Side-chain swaps in a nanobody against a DUF3124 domain-containing protein

The target was a DUF3124 domain-containing protein from Alteromonadales. Its site centred on an exposed strand, flanked by loops, a helix and a segment near the N-terminus.

Target sequence: MKKLLFLVVILLTGCATVHNPYPENYSGPSAIIASSQNRIDQGTVELFYLEKIDNKMIVNSMGTSRSATQGQGFKFTTQLIETAVPVLSQTFTIVGATAHAAPIQTLFSDNNIVRGNITFTPEPHTEYIVEGQLSESYSAVWISNKETGEVIGKKIESSKGE

Starting nanobody: EVQLVESGGGVVQPGGSLRLSCAASGFTDNDYNLYWYRQAAGIERELIASIVLRYTFIYVDSVKGRFTISRDNSENTMYLQMNSLRAEDTGLYYCASNRGSPRVKEGYVDYWGQGTLVTVSS

All structures and outcomes were computed, and none was confirmed by experiment. Numbering is sequential along each chain, without an antibody scheme, and residues belong to the binder unless labelled as the target's.

In the starting design, CDR2 ran alongside the strand, with the backbones of Y55, F57 and Y59 hydrogen-bonded to those of target A84, E82 and L80. Framework residues D61 and K64 formed salt bridges with target R39 and E82, respectively. Each variant was built on, and compared with, the best design so far, called the reference.

The first swap, E106L, replaced a CDR3 glutamate that had no stable target contact. It was predicted to strengthen binding and was kept. The leucine made no stable contact either, and F57 lost its contact with target I32, so the contacts did not explain the gain.

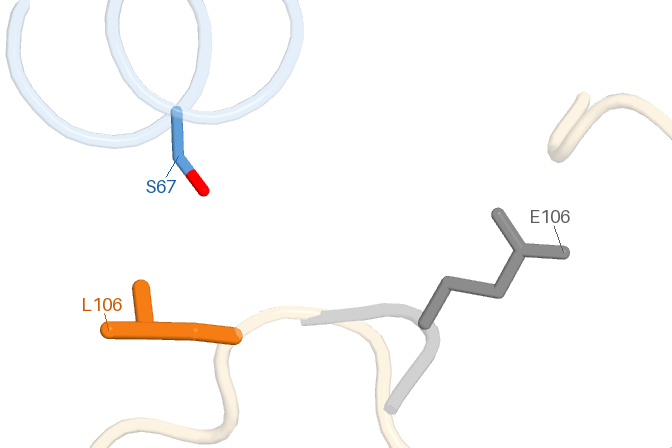
E106L near target S67, with the old side chain in gray, the new one in orange and the target in blue. In every panel, a dashed line is a polar contact in that particular model; the text counts only contacts that most of the models share.

P102L exchanged a CDR3 proline that grazed target V18. Predicted binding was essentially unchanged, and the proline stayed. The leucine rested against target T17, apparently to little benefit.

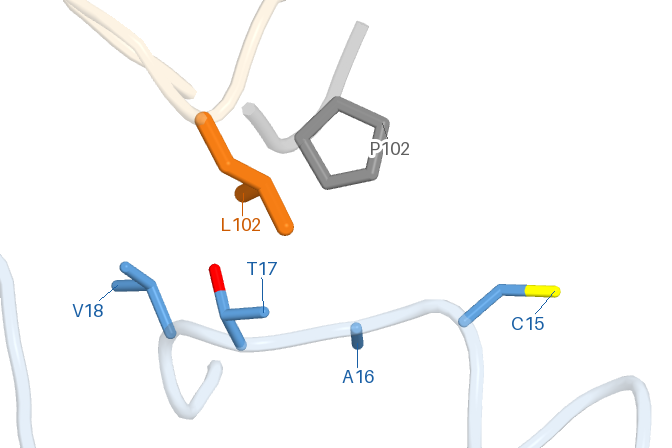
P102L with target C15, A16, T17 and V18.

V52T and L106K were made together, at a CDR2 valine lightly touching target V59 and a leucine with no lasting contact. The pair was predicted to weaken binding greatly and was dropped. The nanobody could no longer be placed reliably on the target. Both swaps made a nonpolar position polar, and either could have been responsible.

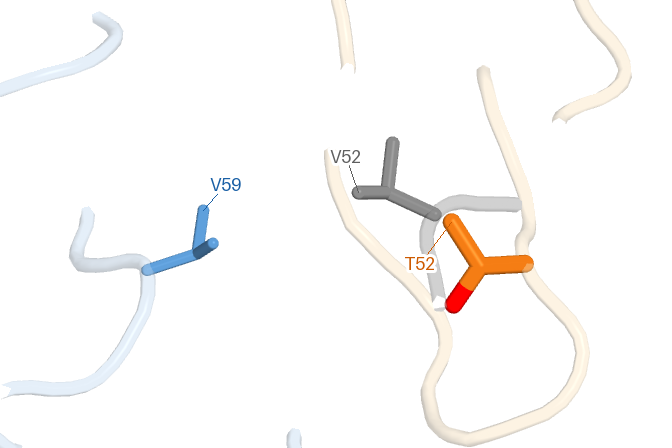
V52T, overlaid on the earlier pose, with target V59.

In CDR3, V104F enlarged a valine that brushed target C15, V18 and V59. This variant was predicted to strengthen binding and became the reference. The ring had no persistent target contact in this model, leaving the cause unclear.

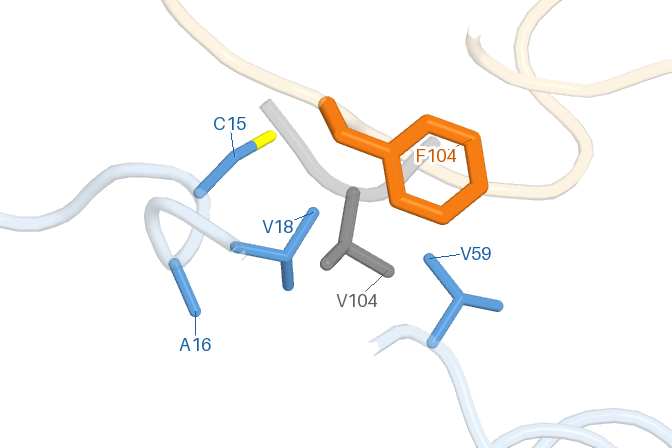
V104F with target C15, A16, V18 and V59.

Y55K replaced the CDR2 tyrosine that lay against target N20 and Y22 and shared a backbone hydrogen bond with target A84. Predicted binding weakened sharply, and the swap was discarded. No dependable binding arrangement emerged. A flexible, charged lysine probably could not supply the broad surface that a ring offered this target loop.

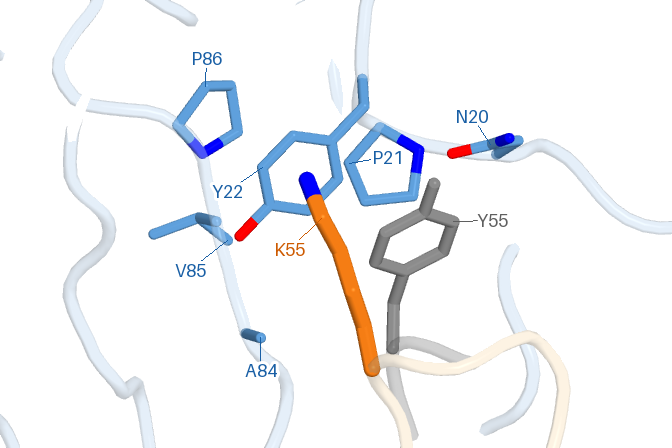
Y55K, overlaid on the earlier pose, with target N20, P21, Y22 and A84.

V52N put an amide in place of the valine at the edge of target V59. It was predicted to weaken binding severely, so valine remained. The modelled complex became uncertain, suggesting that valine's compact, nonpolar shape mattered more than its slight contact implied.

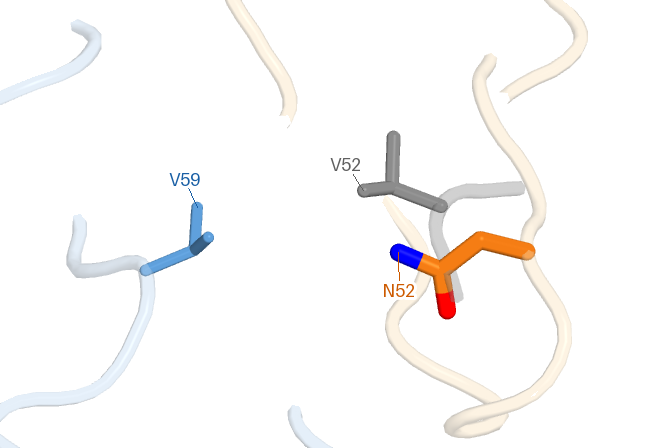
V52N with target V59.

At the neighbouring position, L53I altered a leucine that sat against target V18. A large loss of binding was predicted, and the reference stood. The variant had no reliable pose. Isoleucine is equal in size but branches closer to the backbone, which may have distorted CDR2.

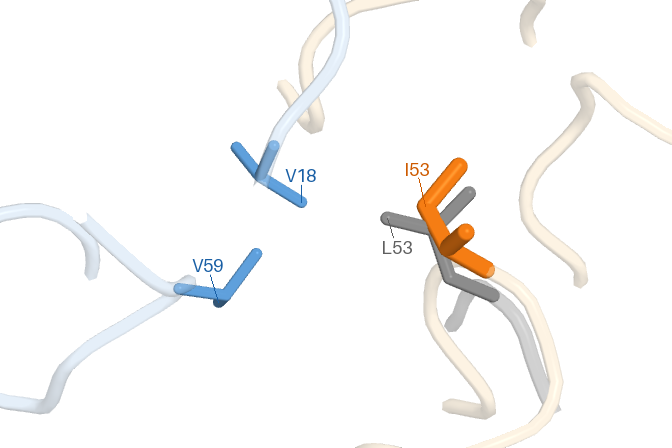
L53I with target V18 and V59.

V52M lengthened the side chain that skimmed target V59. This too was predicted to weaken binding greatly and was set aside. Again the binder's placement was uncertain. Since methionine is also nonpolar, position 52 seemed to need valine's size and shape as well, perhaps to support CDR2.

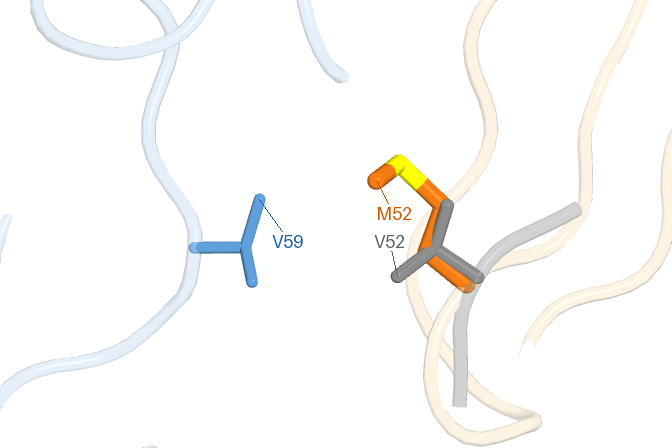
V52M with target V59.

F57Y was combined with R103Y. F57 had met target E82 through both packing and a backbone bond, while R103 in CDR3 lay against target C15. Together the swaps were predicted to weaken binding substantially, and neither was kept. Y57 retained the old contacts and added target I32, while Y103 moved to target V59, G63 and T64 and hydrogen-bonded to the backbone of target N60. K64 stopped packing against target E82. The rearrangement may have cost more than the new contacts returned, but neither swap was tested alone.

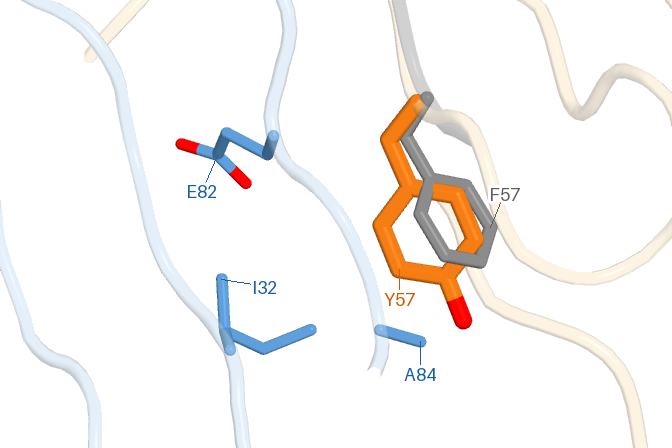
F57Y with target I32, E82 and A84.

G100I added a side chain at a CDR3 glycine with no stable target contact. The swap was predicted to strengthen binding and was carried forward. Isoleucine gained no contact, and F57 and Y59 stopped packing against target E82. The contacts thus offered no explanation, although replacing glycine may have stiffened the loop.

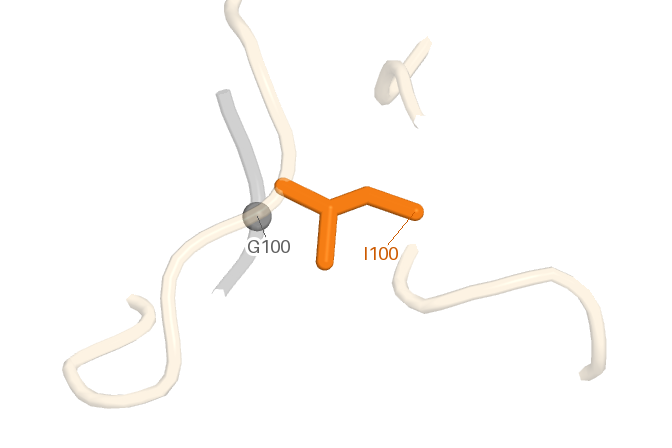
G100I, with no target residue close enough to be drawn.

Y55N and F57Q replaced CDR2 rings with amides. Y55 had contacted target N20, Y22 and the A84 backbone, and F57 the backbone of target E82. Predicted binding was much weaker, and the reference was retained. The pose shifted: Q57 kept its backbone bond, but N55 only grazed target E82 and A84, and L53 and T56 lost target V18 and V59, respectively. Given the Y55K result, loss of the ring at 55 was the likelier cause.

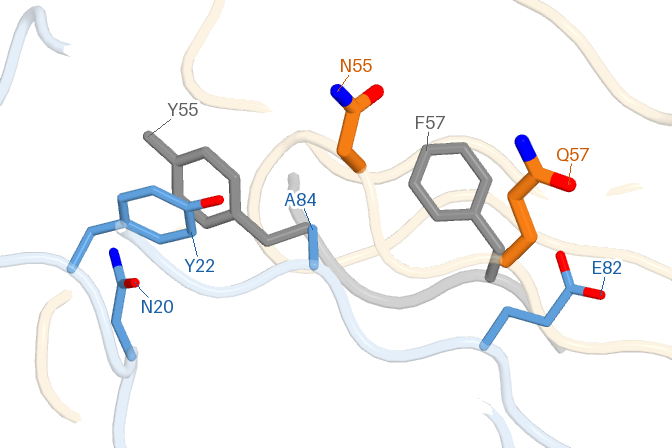
Y55N and F57Q with target N20, Y22, E82 and A84.

L53M and F57K changed a leucine now touching target V18 and V59 and the phenylalanine backbone-bonded to target E82. The pair was predicted to strengthen binding and entered the reference. M53 held target V18, K57 kept the backbone bond, and P102 gained a backbone hydrogen bond to target V18. Flexible methionine may have let CDR3 settle, or lysine may have suited the nearby negative charge, although it formed no salt bridge. Their contributions could not be separated.

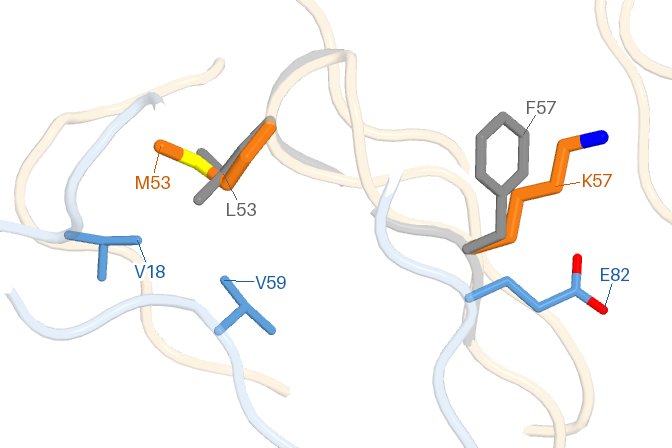
L53M and F57K with target V18, V59 and E82.

D29I, at a CDR1 position without stable contacts, was paired with P102R, at the proline touching target T17 and backbone-bonded to target V18. They left predicted binding about level and were not adopted. I29 made no lasting contact, R102 reproduced the proline's interactions, and R103 lost target C15. Position 102 appeared to depend little on its side chain.

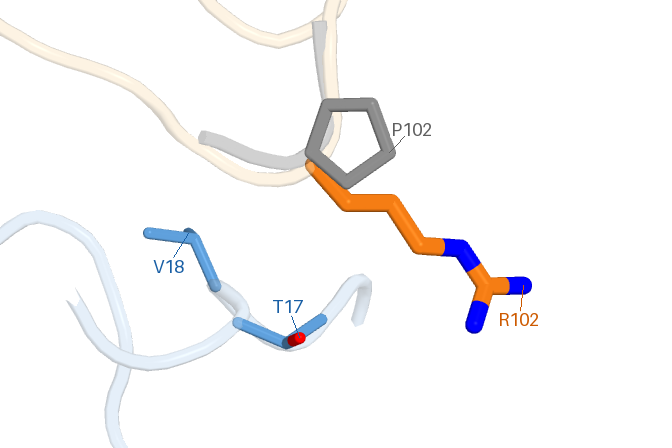
P102R with target T17 and V18.

Y55W enlarged the ring lying against target N20 and Y22. No appreciable change in binding was predicted, and tyrosine stayed. Tryptophan preserved those contacts and the backbone bond to target A84, and also reached target P21. This supported the inference that the loop favoured an aromatic surface, with either ring serving.

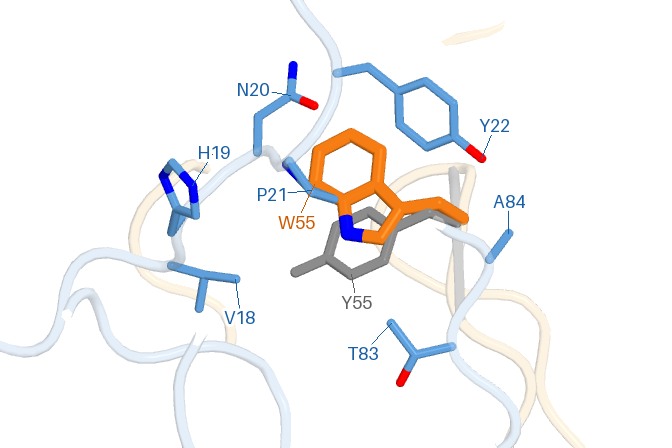
Y55W with target N20, P21, Y22 and A84.

In CDR2, T56H replaced a threonine resting on target V59. Binding was predicted to stay much the same, so the reference was unchanged. Histidine contacted target I58, V59 and T83 and hydrogen-bonded to the last of these. The cost of shedding water from its polar ring may have offset those additions.

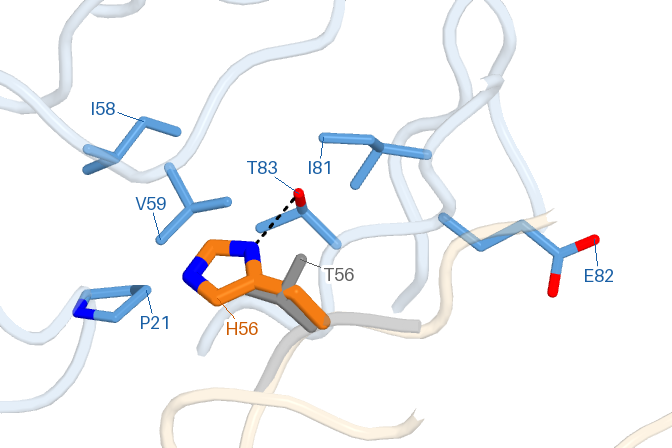
T56H with target I58, V59 and T83.

T56I made the same neighbour of target V59 nonpolar. Its predicted effect was also neutral, and threonine was retained. Isoleucine still touched target V59, while M53 lost target V18. Position 56 seemed to accept varied chemistry.

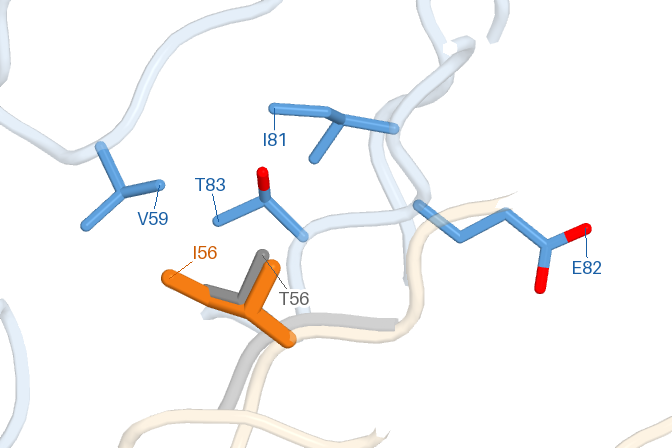
T56I with target V59, I81, E82 and T83.

F104V restored the starting valine in place of a ring that by now lay against target V59. The reversal was predicted to weaken binding, and phenylalanine was kept. Valine made only glancing contact with target G14, A16, V18 and V59. Y55 lost its backbone bond to target A84, although the V60 backbone gained a bond to target Q79. The larger side chain probably filled this space better, in line with the earlier V104F outcome.

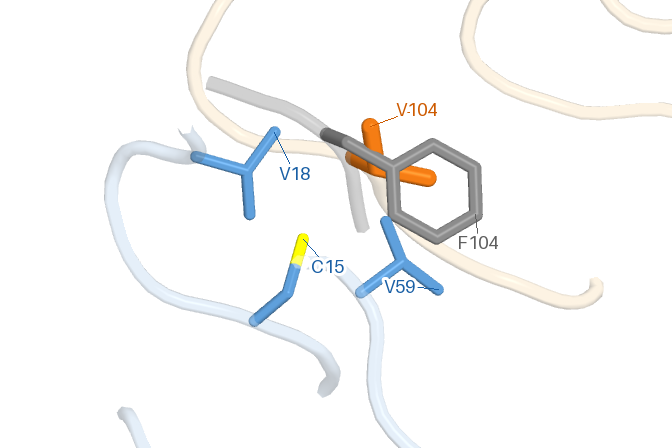
F104V with target C15, V18 and V59.

L106V shortened a leucine that had come to touch target T64. Predicted binding held steady, and the swap was not taken up. Valine contacted target T64 and S67, while R103 lost target C15. Either nonpolar side chain apparently suited this helix surface.

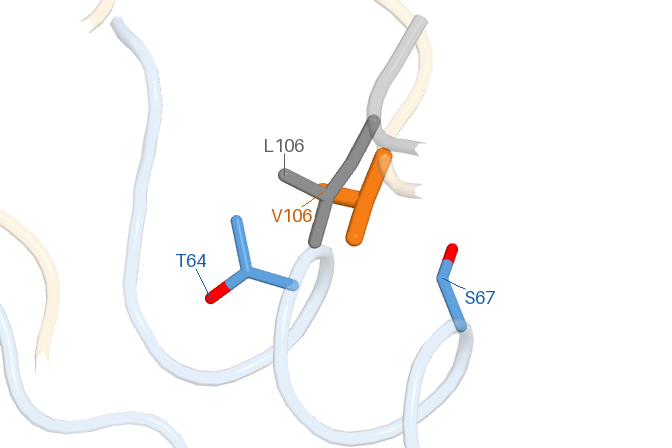
L106V with target T64 and S67.

The best design overall carried L53M, F57K, G100I, V104F and E106L, and was predicted to bind far more strongly than the start, with a confidently modelled interface.

Final nanobody: EVQLVESGGGVVQPGGSLRLSCAASGFTDNDYNLYWYRQAAGIERELIASIVMRYTKIYVDSVKGRFTISRDNSENTMYLQMNSLRAEDTGLYYCASNRISPRFKLGYVDYWGQGTLVTVSS

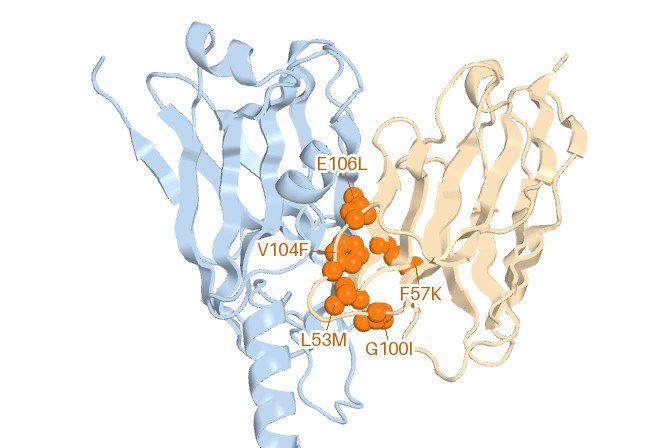
The final complex, with the target in pale blue, the binder in pale orange and the side chains that differ from the start as orange spheres.

The predictions favoured a binder whose backbone at 55, 57 and 59 paired with the target strand. I58 lay against target Q79 and I81, and D61 and K64 complemented target R39 and E82, though these positions were never varied. In CDR2, the preferred side chains were valine at 52 beside target V59, an aromatic ring at 55 against target N20 and Y22, and methionine at 53 together with lysine at 57. In CDR3, they were isoleucine at 100, phenylalanine at 104 against target V59, and leucine or valine at 106 against target T64. Positions 56 and 102 tolerated the alternatives tried. The predictions argued against asparagine or methionine at 52, isoleucine at 53, loss of the ring at 55 or 104, glutamate at 106, and the pairings of V52T with L106K and F57Y with R103Y.